# Reading side-chain changes in a minibinder against an SCP2 domain protein

The surface covered by this binder combined a nonpolar helical patch, the edge of a strand and several loops. It belonged to an SCP2 domain-containing protein from Micromonospora, and the sequence used may represent just one domain of that protein.

Target sequence: MSPSGRELTRERETFFRSLSSRAGRVLPCWAAGVVLIKVEVGDGGEFWRVAMRDRGVVVDRGSEPADATVVLSAGLFHDLITGGDQLIAALLRNEATVVGEVALLLVFRRFFPSAPGSGDPRDVVGGSRWRERMDETVARSTPAERA

Starting minibinder, 66 residues: MKKYRFVAFESLEELRAFLAERLSPERFRRAIEIIERARRENGGNVNIFVARADDGDIEVIVEPAQ

Modelled complex:
Amino acid sequence: MSPSGRELTRERETFFRSLSSRAGRVLPCWAAGVVLIKVEVGDGGEFWRVAMRDRGVVVDRGSEPADATVVLSAGLFHDLITGGDQLIAALLRNEATVVGEVALLLVFRRFFPSAPGSGDPRDVVGGSRWRERMDETVARSTPAERA
Amino acid sequence: MKKYRFVAFESLEELRAFLAERLSPERFRRAIEIIERARRENGGNVNIFVARADDGDIEVIVEPAQ
């Protein structure tokens, strides 16, 4: 049974409205930045801006540039918020597009439920999860804190 | 801003080979050092994410697995 477009819209609103009350449990203390989520709906997009800082979240509907942007279909987003799919798995299948600071998206993914007994595809190699920003050690990085 | 895709690996050996082929020796050594330190500190339980930009740039992100 497939949810209607109206049900999907209400579902997304409920999800994003829930983030501020959950942020303190979900976000690590170092998480800071803005993620823009573009959900593809029909021929257009539905934008959600999530600003994460100090274990808090502020959500608005602007489409202004963010530190990271993820683009995905409404169907995929539904599966993510209901636990029917995992964001990393979808990215590996090229069903979502990430632009900008990938590490922020990995932090944001913590707001999605996980199916019991299933894990991120990377969990098979490395076990369960923790997050530290190490992208500056391998890719092009700005030497902000060290030099 | 760059567009990224994640890369999957079946083993740490495959991941090391991938990085060795694409990173400068200095960046490779540093990436391996960070991975190995995180593994030591977490009893081997870490998640390693590798993201590749359209221009070939590589980002490696390591988090503890709990």

All structures and effects on binding described here were predicted by computer, not measured. Each trial was made on the parent, meaning the best design up to that point, and was compared with it. Changes were carried forward only when they produced a new parent.

## Trial 1: Glu63 to Pro

Glu63, on the binder's third strand, formed salt bridges with target Arg109 and Arg131. With proline in its place, predicted affinity for the target decreased.

The variant could not be placed on the target with confidence. Proline has neither a negative charge nor a backbone NH, so it may have both removed the charge pairing and disturbed the strand.

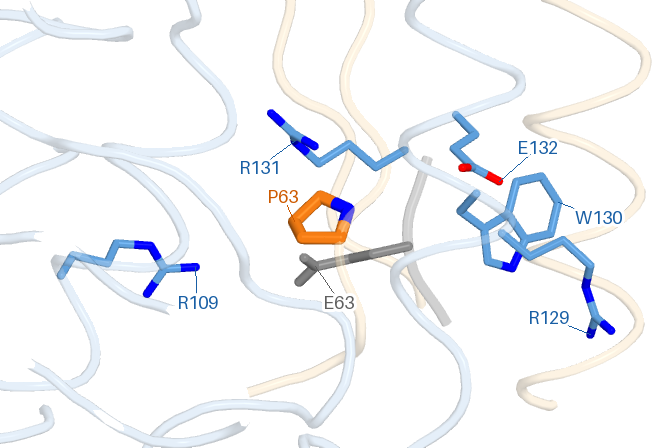
Glu63 to Pro, with the old side chain in gray, the new one in orange and target residues, including Arg109 and Arg131, in blue. In every panel, a dashed line is a polar contact in that particular model; the description keeps to bonds found in a majority of the models.

## Trial 2: Ile48 to Trp

Ile48, on the binder's second strand, had no consistent contact with the target. Following its change to tryptophan, the modelled complex was about equally stable.

The new ring lay against target Arg122, but the binder shifted and its Glu63 lost the salt bridge to target Arg131. The gain and the loss may have cancelled.

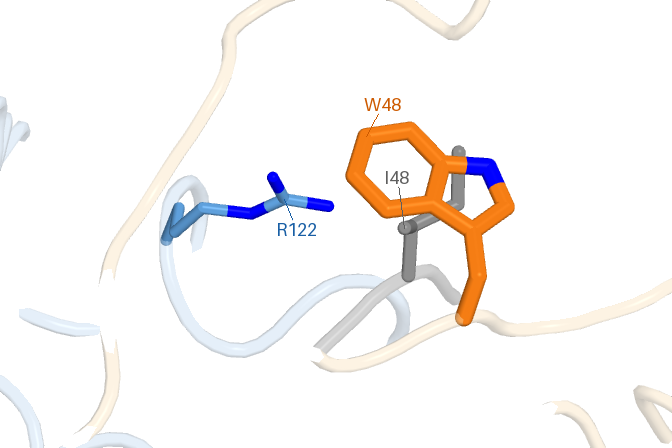
Ile48 to Trp, shown with target Arg122.

## Trial 3: Ile34 to Met

Ile34, in the binder's second helix, rested on target Met134 and Thr137. Under the change to methionine, the predicted interface became neither clearly stronger nor weaker.

The binder sat differently, with the methionine against target Glu145. This suggested that the original contacts were replaceable.

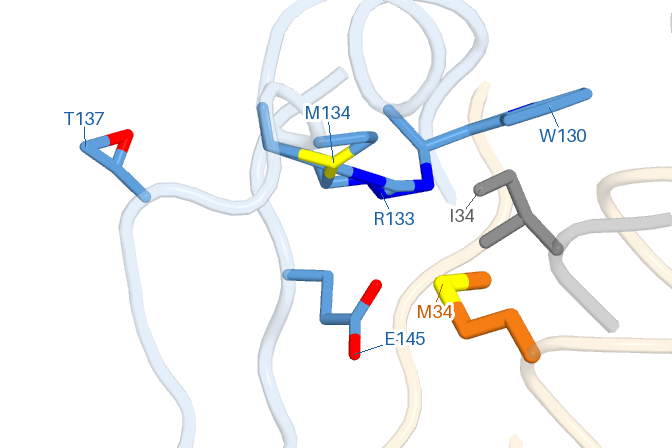
Ile34 to Met, shown with target Met134, Thr137 and Glu145.

## Trial 4: Met1 to Gln

The binder's first residue, Met1, lay against target Asp67, Val99 and Gly100. The short version for glutamine here: much better predicted binding.

Gln1 kept the contacts with target Val99 and Gly100 and hydrogen-bonded to the backbone of Ala66 and Asp67. Glutamine has a reach similar to methionine's but ends in an amide, which probably suited this exposed loop backbone. Although the binder shifted and its Val62 left target Trp130, this design became the parent.

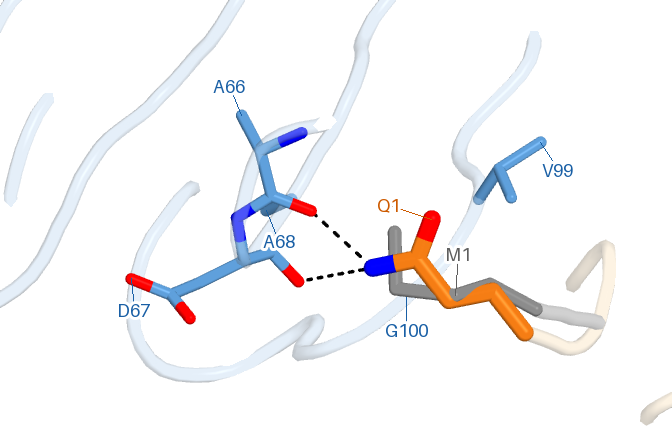
Met1 to Gln, shown with target Ala66, Asp67, Val99 and Gly100.

## Trial 5: Lys3 to Ile and Phe9 to Thr

Both positions lay in binder loops, where Lys3 leaned on target Thr97 and Val99 and Phe9 had no regular partner. With isoleucine and threonine substituted, computed affinity fell.

Ile3 only grazed the target strand and Thr9 made no lasting contact, though binder Val62 returned to target Trp130. Branched isoleucine may have covered the strand less well than the long lysine, but the two changes were not tested separately.

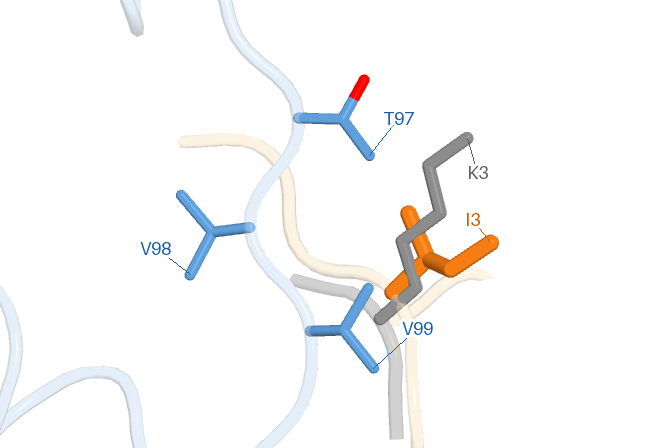
Lys3 to Ile, shown with target Thr97, Val98 and Val99.

## Trial 6: Pro64 to Glu

Pro64, in the binder's tail, only brushed target Arg131. Following the change to glutamate, the complex was predicted to be about as stable as before.

Glu64 lightly touched target Val125 instead. Exchanging one marginal contact for another apparently mattered little.

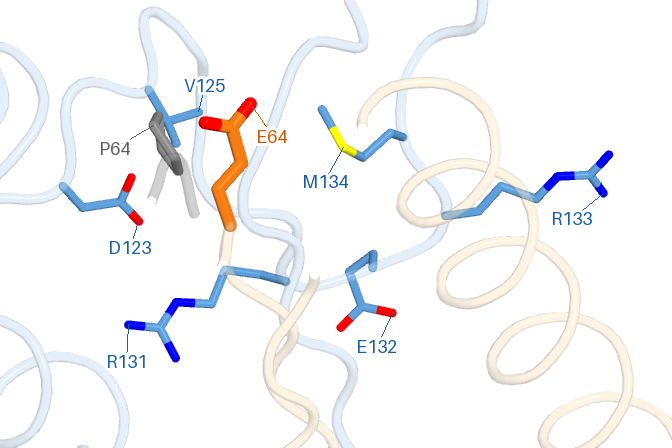
Pro64 to Glu, shown with target Val125 and Arg131.

## Trial 7: Gln1 to Met and Ala65 to Leu

Binder Gln1 hydrogen-bonded to the backbone of target Ala66 and Asp67, while Ala65, in the binder's tail, had no stable contact. Under the changes to methionine and leucine, the modelled interface became weaker.

Met1 packed as it originally had, without those hydrogen bonds, and Leu65 found no partner. This agreed with trial 4 in pointing to the amide, although the leucine could also have contributed.

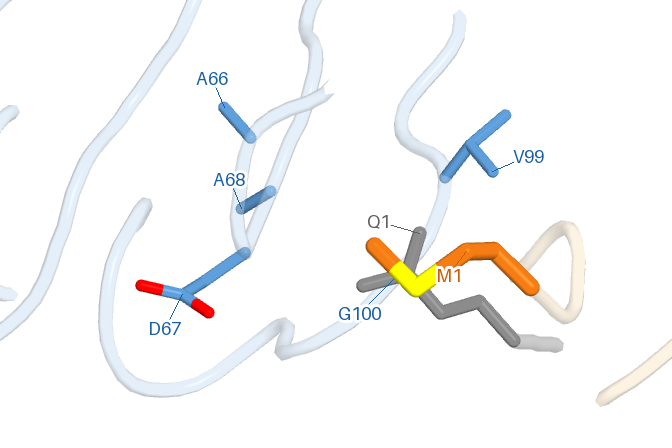
Gln1 to Met, shown with target Ala66, Asp67, Val99 and Gly100.

## Trial 8: Gln1 to Asp and Glu41 to Tyr

Binder Gln1 reached the target backbone at Ala66 and Asp67, whereas Glu41, in the binder's second helix, held no persistent contact. In short, aspartate and tyrosine at these positions meant far worse predicted binding.

No reliable bound arrangement emerged. Aspartate is shorter than glutamine, lacks its side-chain donor and might have been repelled by target Asp67, but the tyrosine's share remained unknown.

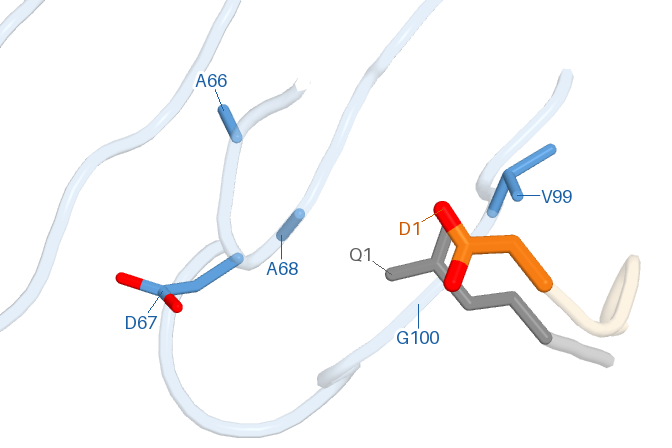
Gln1 to Asp, shown with target Ala66 and Asp67.

## Trial 9: Tyr4 to Arg and Ala8 to Gly

Tyr4, on the binder's first strand, paired its backbone with target Val98 and lay against Val102. Binder Ala8, in the following loop, touched target Leu92. With arginine and glycine in their places, expected affinity decreased.

Arg4 kept both contacts and added a hydrogen bond to the backbone of target Gly100, while Gly8 scarcely reached Leu92. Losing the aromatic ring, the methyl group or both may have outweighed the new bond.

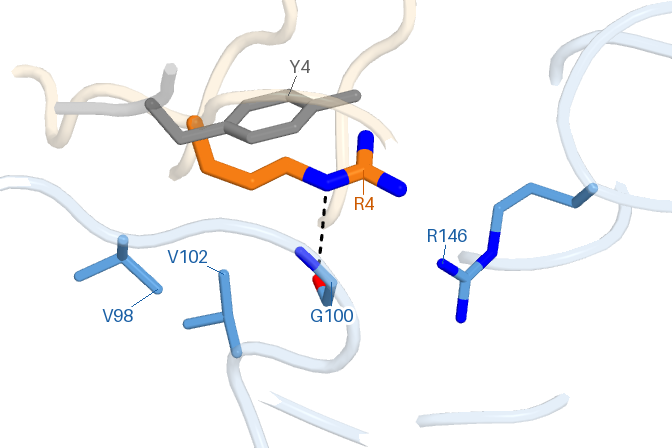
Tyr4 to Arg, shown with target Val98, Gly100 and Val102.

## Trial 10: Ile48 to Leu and Asp57 to Asn

Neither Ile48 nor Asp57, on the binder's second and third strands, consistently touched the target. Following their changes to leucine and asparagine, the modelled complex was less stable.

Leu48 remained unengaged, Asn57 skimmed target Ala147, and binder Glu41 gained a salt bridge with target Arg140. These contacts did not explain the decline.

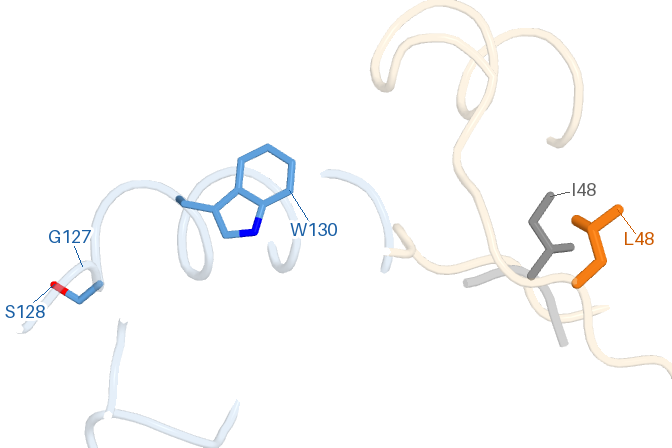
Ile48 to Leu, shown with target Gly127, Ser128 and Trp130.

## Trial 11: Gln1 to Met and Ile61 to Phe

Binder Gln1 bonded to the target's loop backbone, and Ile61, on the binder's third strand, sat against target Val102, Ala103 and Leu106. Under the changes to methionine and phenylalanine, the predicted interface weakened.

Phe61 met the same residues, but binder Phe49 lost target Leu106, and Met1 again lacked the hydrogen bonds. Crowding by the new ring was possible, though losing glutamine might alone have accounted for the result.

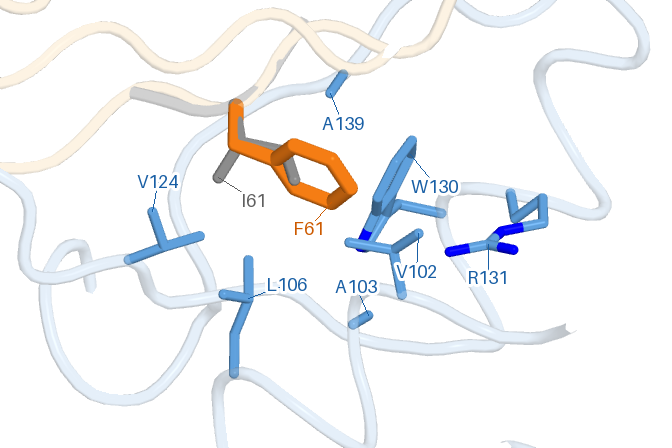
Ile61 to Phe near target Val102, Ala103 and Leu106, with the old binder laid onto the new pose.

## Trial 12: Arg27 to Met

In the parent, Arg27 of the binder's second helix hydrogen-bonded to the backbone of target Ala147. The short version for methionine: worse predicted binding.

Met27 settled against target Val138 as the binder moved. That nonpolar contact was probably a poor substitute for arginine's charged, hydrogen-bonding tip.

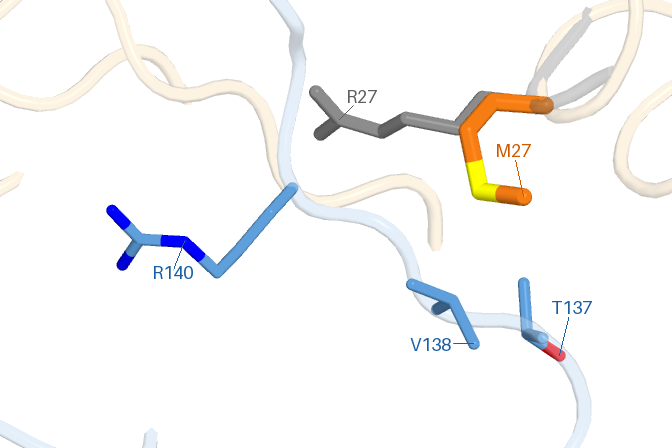
Arg27 to Met near target Val138, with the old binder overlaid on the new pose.

## Trial 13: Leu23 to Lys

Leu23 lay in a binder loop with no sustained target contact. With lysine there, affinity was predicted to decrease.

Lys23 found no partner either, so the contacts offered no explanation. The binder did shift, perhaps because leucine had supported its own fold.

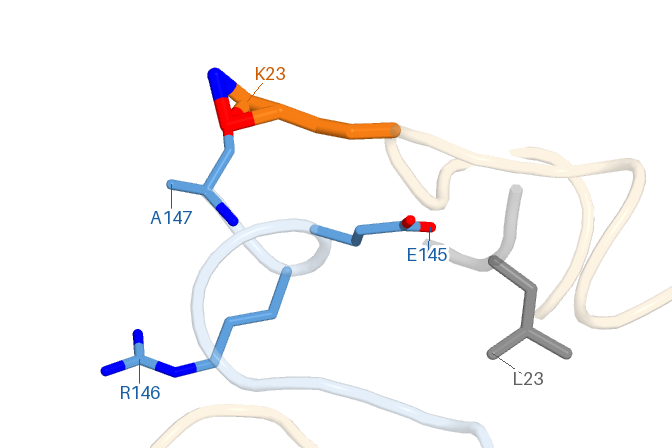
Leu23 to Lys with target Glu145, Arg146 and Ala147, the old binder superimposed on the new pose.

## Trial 14: Phe49 to Tyr and Ala65 to Glu

Phe49, on the binder's second strand, pressed against target Ile88, Leu106 and Arg109, while binder Ala65 had no regular contact. Following the changes to tyrosine and glutamate, the computed complex was less stable.

Tyr49 kept target Ile88 and Leu106 and hydrogen-bonded to Arg109, and Glu65 stayed unengaged. Placing a hydroxyl beside a nonpolar patch may have cost more than the bond returned, although the added charge could also have mattered.

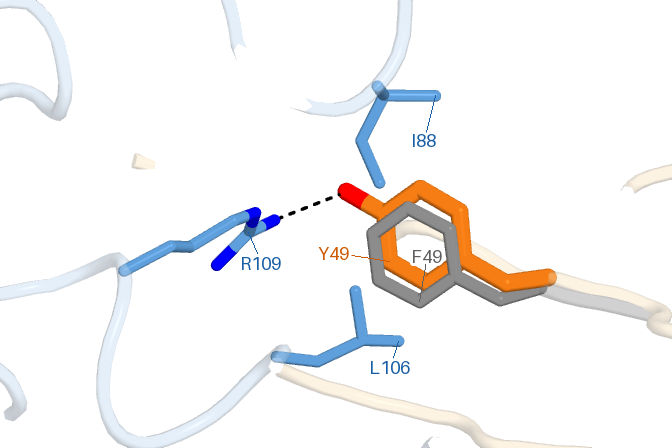
Phe49 to Tyr near target Ile88, Leu106 and Arg109, with the old binder laid onto the new pose.

## Trial 15: Val46 to Arg

Val46, in the loop before the binder's second strand, had no steady partner on the target. Under the change to arginine, the predicted interface became much weaker.

Arg46 hydrogen-bonded to target Thr142, and binder Pro64 met target Trp30. These gains did not explain the loss, though the long, charged side chain may have favored a poorer placement overall.

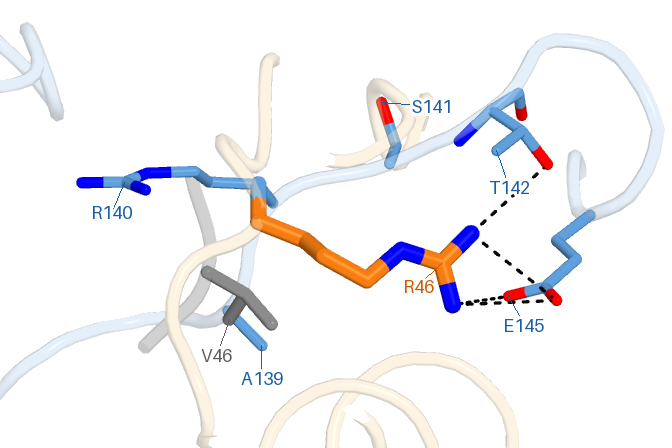
Val46 to Arg near target Arg140 and Thr142, with the old binder overlaid on the new pose.

## Trial 16: Arg37 to Leu and Ile48 to Val

Arg37, in the binder's second helix, sat near the like charge of target Arg140, and binder Ile48 lacked a consistent contact. In brief, leucine and valine here meant much worse predicted binding.

Leu37 only grazed target Arg133, while the same helix gained contacts with target Thr137 and Val138. Removing an apparent repulsion might have been expected to help, and the contacts did not reveal which change was responsible for the drop.

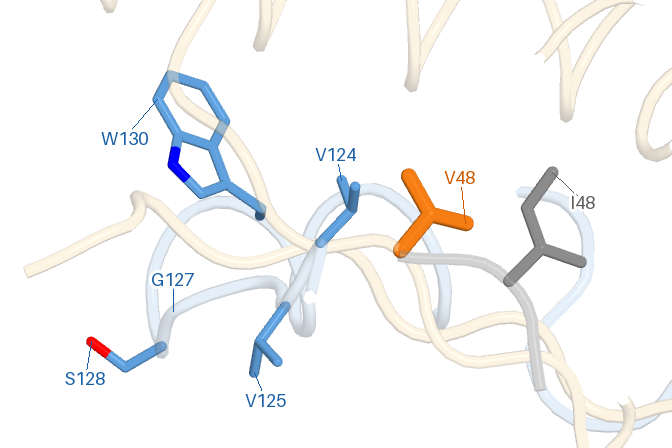
Ile48 to Val, shown with target Val124, Val125 and Trp130.

## Trial 17: Phe6 to Leu and Glu59 to Gln

Phe6, on the binder's first strand, touched target Ile88, Leu91, Leu92, Val102 and Leu106. Glu59, on its third strand, formed a salt bridge with target Arg146. With leucine and glutamine substituted, predicted affinity increased greatly.

Leu6 kept only target Ile88, Leu91 and Leu92. Gln59 gave up the salt bridge, hydrogen-bonded to the backbone of target Gly100 and Val102, and lay against Val102. The smaller leucine may have let the binder settle, and the amide may have satisfied exposed backbone, but neither change was isolated. Both were kept.

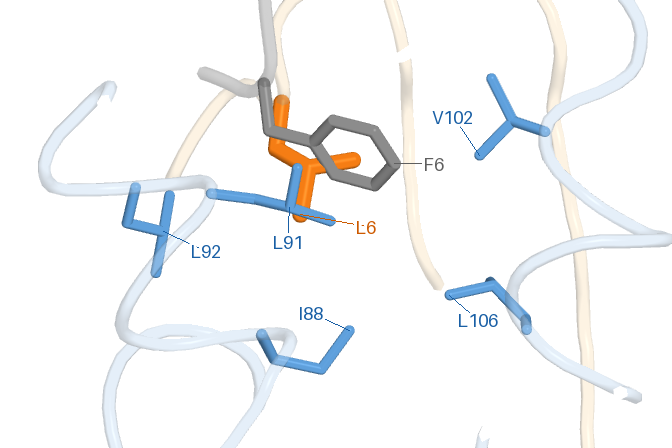
Phe6 to Leu, shown with target Ile88, Leu91, Leu92, Val102 and Leu106.

## The resulting design

The best design carried Met1 to Gln, Phe6 to Leu and Glu59 to Gln. It was predicted to bind far better than the starting design, and its interface was modelled with confidence.

Final sequence: QKKYRLVAFESLEELRAFLAERLSPERFRRAIEIIERARRENGGNVNIFVARADDGDIQVIVEPAQ

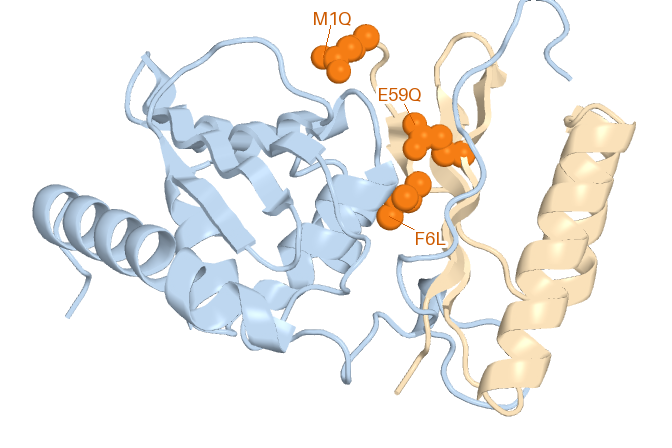
The whole final complex, with the target in pale blue, the binder in pale orange and the side chains that differ from the start as orange spheres.

## What this target wants from a binder

The predictions favored a nonpolar center, with binder Leu6, Phe49, Ala51 and Ile61 covering the target's helical patch of Ile88, Leu91, Leu92, Val102, Ala103 and Leu106. Beside it, they favored hydrogen bonds to the target's backbone. Binder Lys2 and Tyr4 made these through their own backbones, and Gln1 and Gln59 through neutral amides, with the clearest evidence at position 1. An acidic residue suited binder position 63, opposite target Arg109. In the final model, the backbones of binder Val46, Asn47 and Glu63 also held the target loop at Arg131 and Glu132.

The predictions disfavored methionine at binder positions 1 and 27, lysine at 23, arginine at 46 and proline at 63. Aspartate at 1, isoleucine at 3, arginine at 4, leucine at 37, tyrosine at 49 and phenylalanine at 61 were among the changes that fared poorly in pairs, so the case against each was less certain. A new hydrogen bond or salt bridge was often not enough: the favored designs kept the nonpolar patch covered while bringing a glutamine to the target's backbone.